Designing a minibinder against a Spirosoma lipocalin-like protein

A phenylalanine, an isoleucine and a valine lie on the strands of this site, among histidines, threonines and arginines. A binder faces the problem of covering the greasy side chains while leaving their polar neighbors either a partner or access to water. The target is a lipocalin-like domain-containing protein from Spirosoma, and the binder has 78 residues. All structures and binding outcomes here are predictions from a computer model, and none has been measured.

Target sequence: MSIRVLAILLLCGLAQSSFGQAKPVRTKTNLAKEITGVWALVDKPTDTASAGSRLKFIINGHWSMTQADTMSHVTTFHHGGSYTLADSTYSETIGYANGNTANYIGTTTVFSVRLKGNTLYLKGIGNPWNEVWKRLR

Starting binder sequence: MKVPLEKLNDIAQKASKGLPVEYTDGDGITNYLFLPADGKYFVVNLNTLEVYESDVKADDFSSEEELKEAVKEVKKEE

Predicted starting complex, target first:
Amino acid sequence: MSIRVLAILLLCGLAQSSFGQAKPVRTKTNLAKEITGVWALVDKPTDTASAGSRLKFIINGHWSMTQADTMSHVTTFHHGGSYTLADSTYSETIGYANGNTANYIGTTTVFSVRLKGNTLYLKGIGNPWNEVWKRLR
Amino acid sequence: MKVPLEKLNDIAQKASKGLPVEYTDGDGITNYLFLPADGKYFVVNLNTLEVYESDVKADDFSSEEELKEAVKEVKKEE
Repeated sequence: MSIRVLAILLLCGLAQSSFGQAKPVRTKTNLAKEITGVWALVDKPTDTASAGSRLKFIINGHWSMTQADTMSHVTTFHHGGSYTLADSTYSETIGYANGNTANYIGTTTVFSVRLKGNTLYLKGIGNPWNEVWKRLR
Repeated sequence: MKVPLEKLNDIAQKASKGLPVEYTDGDGITNYLFLPADGKYFVVNLNTLEVYESDVKADDFSSEEELKEAVKEVKKEE
């Protein structure tokens, strides 16, 4: 670190100590906590989930997705694994899958996350996926 | 004890401690998600979306294999 950096930090520290420490710290609601839950895939933000909706679980670094036929209860799709969230960049990796998607184990998909109330938007980064999810209620 | 489906999001959000565990039955067809919440495991059948509360405590196990065995016993009692 140069002497110039130290001098700048000192000046900023004095100004910041006067007002920054006096303000209530507004803790930004952490996105990691807000995306935690159970989500149903929809076509539009105004849609509501149904019994046969594809569900996604996002919990503490683990994600799981399931969709089952409502009459036979056989999963048409099931896969999941680990995820990371850095700022608004969500990366999920398939660690397990049923026979329909077993070929994708090891695949990582990256999304930009935006959350508005109970609507989760996942927009693909480097991929064409663009998904809207509603919190299961 | 069976839990209403509409509670599932709340249970998932309470799982702030511990990691969920996925288990696929030996037949390769039935999939379960075990959710640690409120110091115990809840069991979700991912094929039917039935949810069960269990007496299995979240911190009683030293390995994932022990946990899976204990939770298998719970689902037999449904």

At the start, the binder's first helix lays Leu8 against target Val38 and Phe57, and Ala12 against target Ile59. Its first two strands face target His62, Phe57 and His78, while the loop beginning at Leu46 reaches target Thr66 and His73. Each mutant is compared with the parent sequence, meaning the best design so far.

A15L/L46I is strongly disfavored by the calculation. Binder Ala15 has no stable contact, but Leu46 rests on target Phe57, Thr66 and His78, and its backbone hydrogen-bonds to Thr66. The model cannot place the mutant with confidence. Isoleucine branches closer to the backbone and may fit this loop poorly, although the added bulk at 15 could also be responsible.

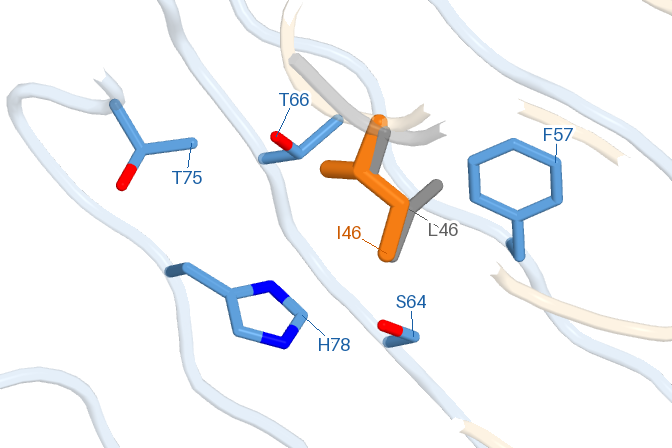
L46I laid onto the parent's pose, with the old side chain gray, the new one orange, and target Phe57, Ser64, Thr66, Thr75 and His78 blue. Throughout, dashed lines are the polar contacts of just the one model drawn; the discussion ignores those that don't recur across predictions.

L8V/N31V gives a large predicted loss. In the parent sequence, Leu8 covers target Val38 and Phe57, and Asn31 on the second strand meets target His78. No reliable binding arrangement emerges after the edits. Valine has less reach than leucine and lacks the amide of asparagine, so either edit could matter.

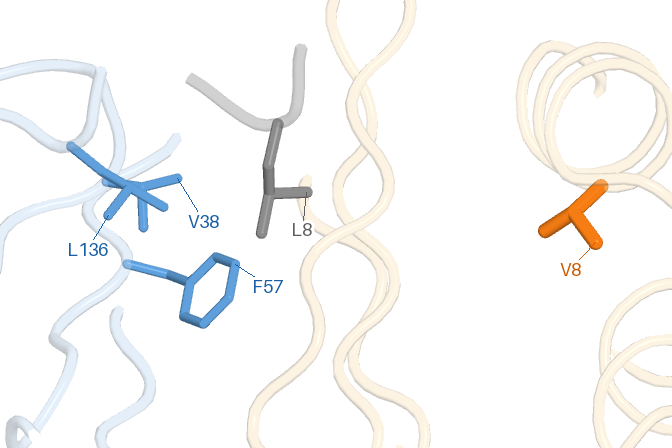
L8V laid onto the parent's pose, beside target Val38, Phe57 and Leu136.

E6V/Q13N is predicted to impair binding severely. On the binder's helix, Glu6 lies against target Arg137, and Gln13 hydrogen-bonds to the backbone of target Thr36. The mutant sits differently, and neither new residue holds a contact. Removing a negative charge beside arginine and shortening the amide side chain are both plausible costs.

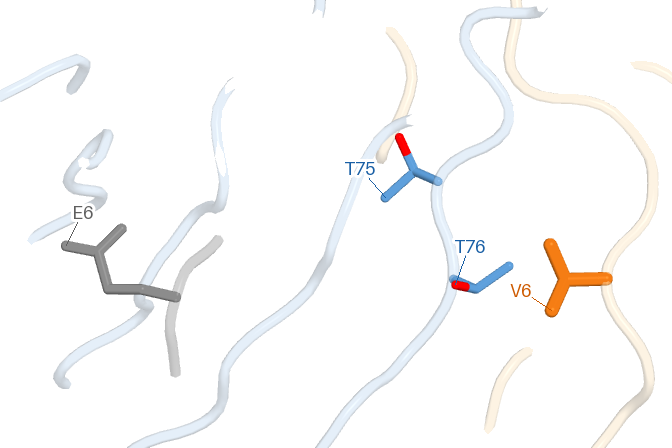
E6V with the old binder laid onto the new pose, showing target Thr75 and Thr76.

Q13N/L33V is far less likely to bind, by the model. It again shortens the partner of target Thr36, and also trims Leu33, a second-strand residue touching target Phe57. The mutant's placement is uncertain. A second loss involving Q13N casts suspicion on that edit without isolating it.

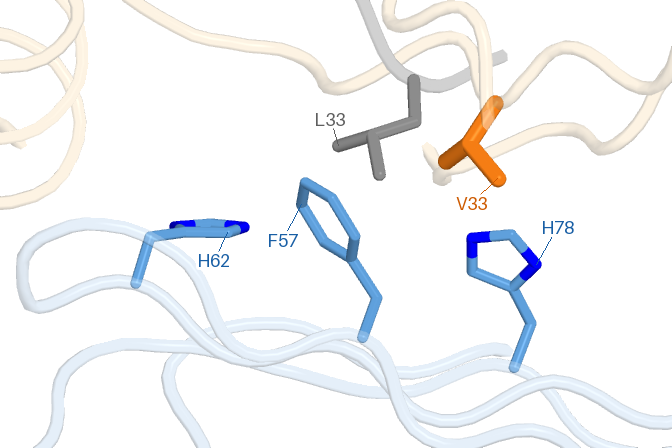
L33V near target Phe57, His62 and His78.

With L8P/L33M, the predicted loss is large. Both binder leucines touch target Phe57 beforehand, and no dependable complex is found afterward. Proline lacks the backbone hydrogen that a helix uses, so it may distort the structure at position 8, though the flexible methionine may contribute too.

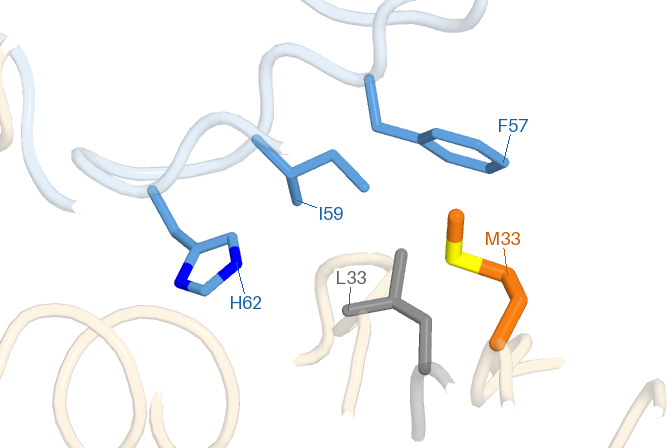
L33M laid onto the parent's pose, with target Phe57, Ile59 and His62.

E6Y/L33N is heavily disfavored by the calculation. A bulky ring replaces the acid beside target Arg137, and a polar amide replaces the leucine on target Phe57. The model offers no trustworthy arrangement from which to read new contacts, and the two effects cannot be separated.

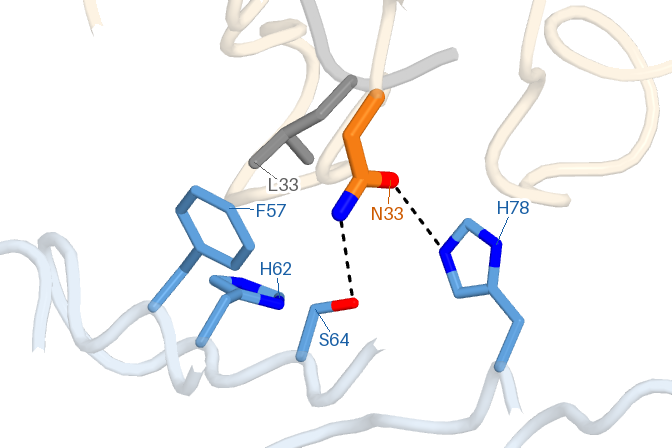
L33N with target Phe57, His62, Ser64 and His78.

Q13L/S16R is predicted to impair binding greatly. Leucine cannot make the side-chain hydrogen bond that binder Gln13 offers target Thr36. Binder Ser16 bonds to target Asn60 through its backbone, which arginine could also do, but a long cation may be awkward near the target's arginines. These remain guesses, since the mutant has no settled position.

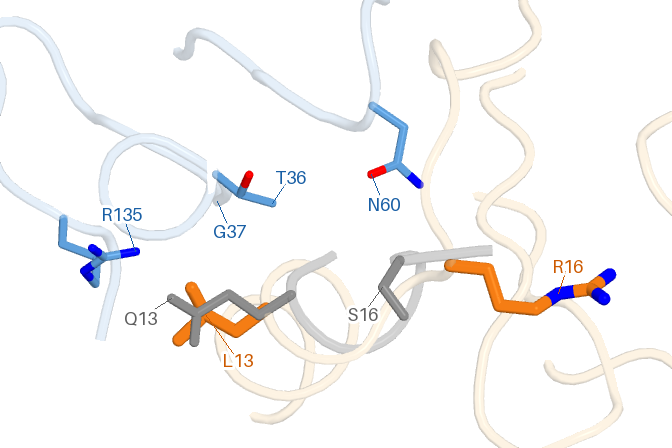
Q13L/S16R laid onto the parent's pose, near target Thr36, Gly37, Asn60 and Arg135.

A15V/L33T brings another large predicted loss. It enlarges a loop residue with no steady partner, and swaps the leucine on target Phe57 for a shorter, partly polar side chain. Again the binder cannot be placed reliably. Every edit at 33 so far has had a companion, so these losses do not prove that leucine is required there.

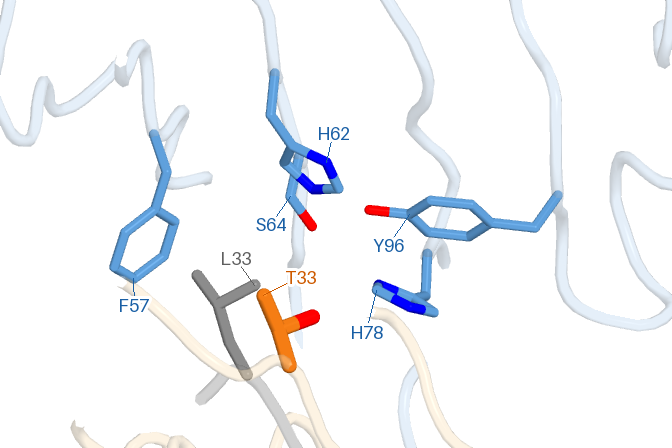
L33T laid onto the parent's pose, among target Phe57, His62, Ser64, His78 and Tyr96.

P20L/E22I is less likely to bind, by the model. On the first strand, Leu20 keeps proline's contact with target His62 and adds Ile59. Ile22 still touches target His78 and Tyr96 but loses glutamate's hydrogen bond to His78. The binder shifts, and its Leu19 and Tyr23 meet the target's hydrophobic N-terminal stretch. The extra greasy contact apparently does not repay what is disturbed.

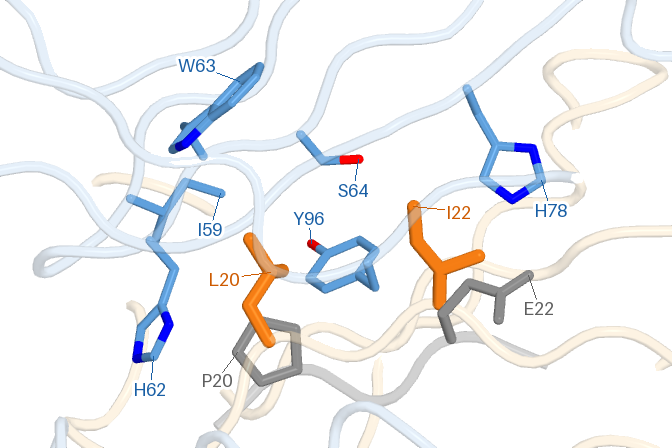
P20L/E22I with the old binder laid onto the new pose, showing target Ile59, His62, His78 and Tyr96.

V56F/S62A leaves predicted binding about unchanged. Both positions lie in binder loops with no lasting target contact before or after, which probably explains the indifference. The starting design remains the parent sequence.

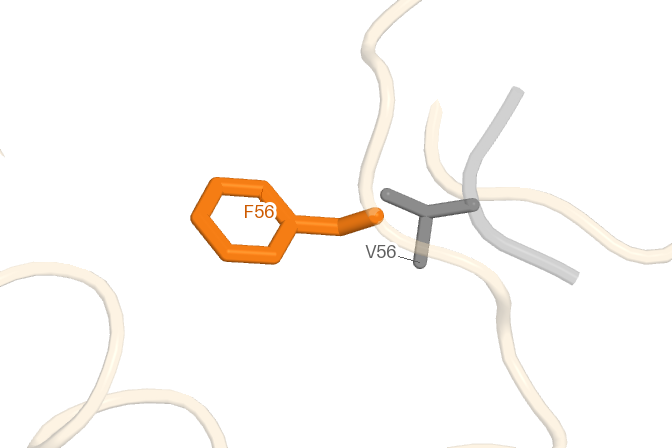
V56F, with no target residue close enough to be drawn.

K17V/G18L is favored by the calculation. Neither of these binder loop positions has a stable contact beforehand. Now Val17 rests on target His62, and Leu18 reaches target Phe57, Ile59, His62, Trp63 and Ser64. The binder shifts: Pro20 moves from target His62 to Tyr96, which Glu22 leaves, and Asn9 loses its hydrogen bond to target Arg135. Leucine probably covers hydrophobic surface that glycine leaves open, although valine may share the credit. Both edits are carried forward.

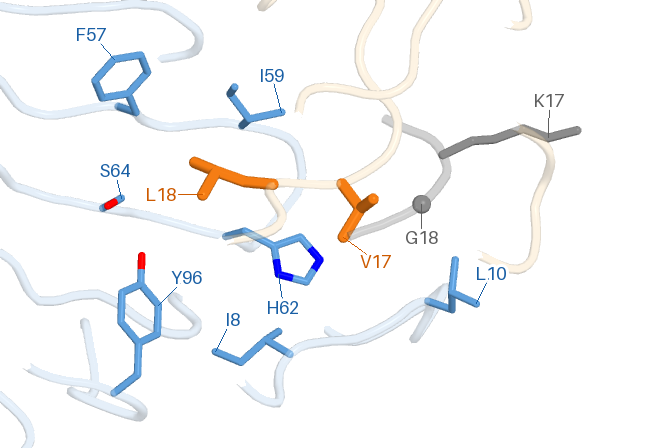
K17V/G18L with the old binder laid onto the new pose, showing target Phe57, Ile59, His62, Ser64 and Tyr96.

N9D/F61I makes no appreciable difference to predicted binding. On the helix, Asp9 keeps asparagine's hydrogen bond to the backbone of target Val38, drops the one to Leu136, and forms salt bridges with Arg135 and Arg137. Binder position 61 stays off the interface, while Leu46 loses target Phe57 and gains a backbone bond to Thr75. Charge pairing may be offset by the cost of shedding water, or by F61I. Neither edit is kept from this mutant.

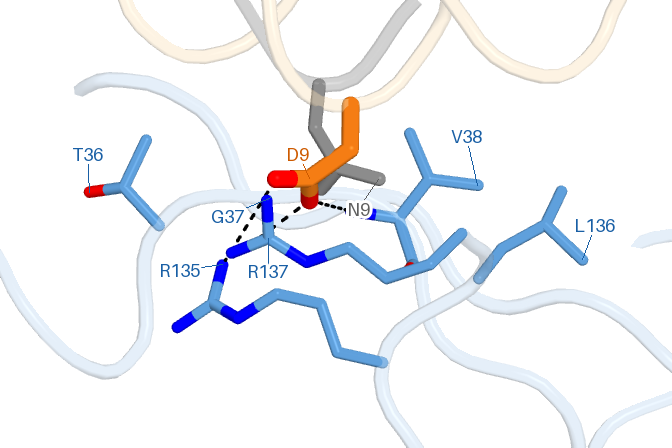
N9D beside target Val38, Arg135, Leu136 and Arg137.

N9D/L33T yields a predicted gain. Binder Asp9 again pairs with target Arg135 and Arg137, while Thr33 gives up leucine's contacts with target Phe57 and Ser64. As the binder shifts, Asn31 gains a hydrogen bond to target His78, Leu18 leaves target Trp63, and Leu35 leaves target Ile59. This mutant becomes the parent sequence.

The same salt bridges appear in N9D/F61I, so they do not guarantee a gain: either L33T helps here or F61I hinders there. L33T also appears in an earlier large loss. Perhaps A15V causes that loss, or perhaps Leu18 now covers target Phe57 well enough to make Leu33 dispensable.

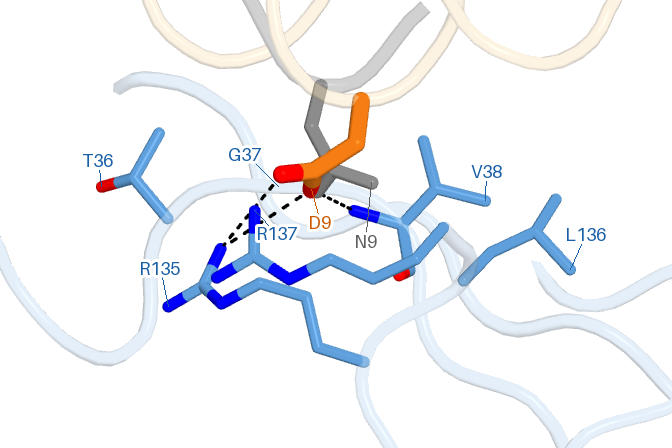
N9D with target Thr36, Gly37, Val38, Arg135, Leu136 and Arg137.

N31F/S63K is much less likely to bind, by the model. Binder Asn31 hydrogen-bonds to target Thr75 and His78, whereas Phe31 finds no steady partner. The binder shifts, and its Asn47 loses a backbone hydrogen bond to target His73. Binder loop position 63 has no stable contact in either form, so losing the small polar side chain at 31 is the likelier cause, consistent with the earlier mutant containing N31V.

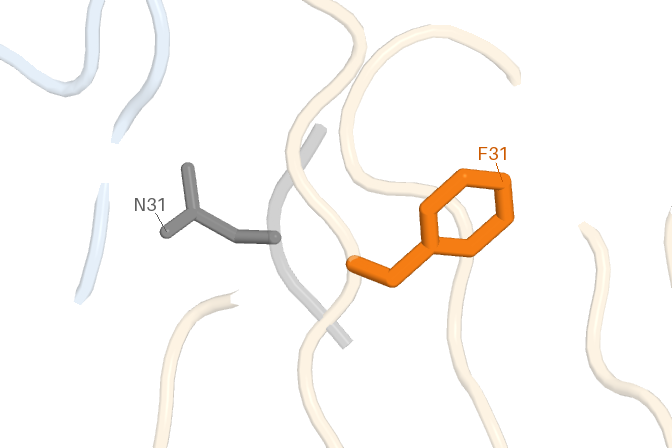
N31F with the old binder laid onto the new pose and no target residue near enough to be drawn.

For S16M/L18A, the calculation predicts a large loss. Met16 preserves the backbone hydrogen bond to target Asn60. Ala18, however, only grazes target Ile59, where leucine covers Phe57, Ile59 and Ser64, and binder Asp9 loses its salt bridge to target Arg137. This supports the value of a sizable hydrophobic side chain at 18, although methionine is not cleared.

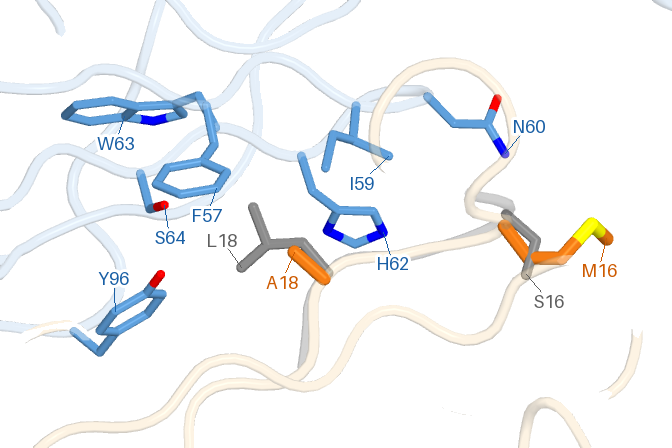
S16M/L18A near target Phe57, Ile59, Asn60, His62 and Ser64.

D60Q/S63A is predicted to impair binding. Neither binder loop position has a steady target contact before or after. Elsewhere, Asn31 loses its hold on target His78, and Pro20 meets target Leu6 and Ala7. The contacts do not explain how these edits cause the change, and the parent sequence stays as it is.

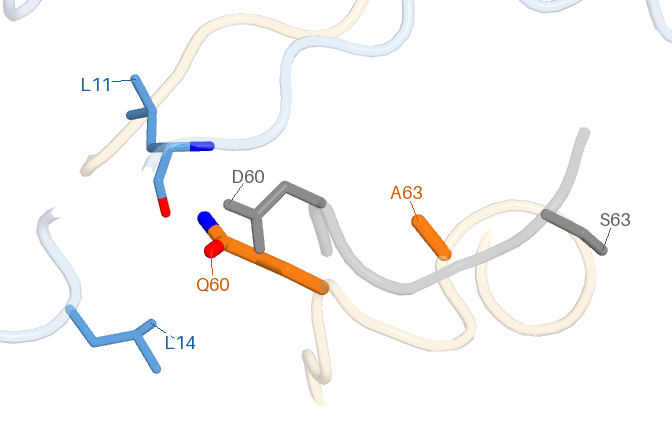
D60Q/S63A with the old binder laid onto the new pose, showing target Leu11 and Leu14.

The best design overall carries N9D/K17V/G18L/L33T. The calculation strongly favors it over the start and models its interface with confidence.

Final binder sequence: MKVPLEKLDDIAQKASVLLPVEYTDGDGITNYTFLPADGKYFVVNLNTLEVYESDVKADDFSSEEELKEAVKEVKKEE

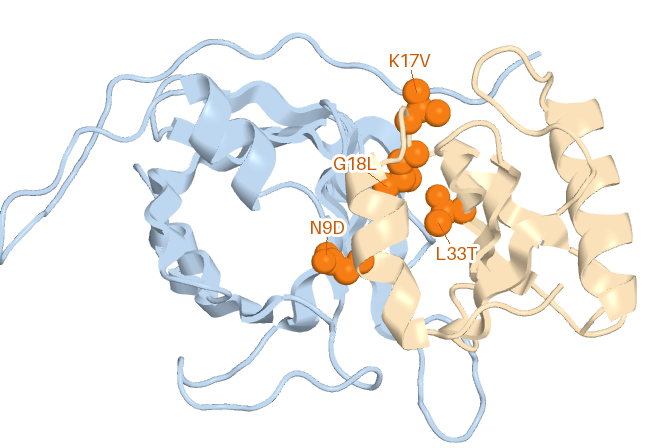
The whole final complex, with the target pale blue, the binder pale orange, and side chains that differ from the start as orange spheres.

The predictions favor a binder that covers target Val38, Phe57 and Ile59 with aliphatic side chains. Leucines at binder positions 8, 18 and 46 surround Phe57, while Ala12 and Ala15 sit against Ile59. Binder Val17, Pro20 and Leu49 extend the cover to target His62, Tyr96 and Leu55, respectively. With Leu18 and Asp9 present, position 33 can be a threonine that makes no steady contact.

Around that center, the predictions favor matched polar groups: aspartate at 9 beside target Arg135 and Arg137, asparagine at 31 for target Thr75 and His78, and the backbone of Ser16 for target Asn60. Binder Asn47, never edited, bonds to target His73 and Thr75.

Because all edits come in pairs, the cautions are inferences. The calculation disfavors mutants that shorten or reshape the central leucines, put proline in the helix, replace Gln13, or trade the polar side chains at 22 and 31 for hydrophobic ones. Added hydrophobic bulk looks most useful where it reaches the target's Phe57 and Ile59 together while sparing the hydrogen bonds around His78.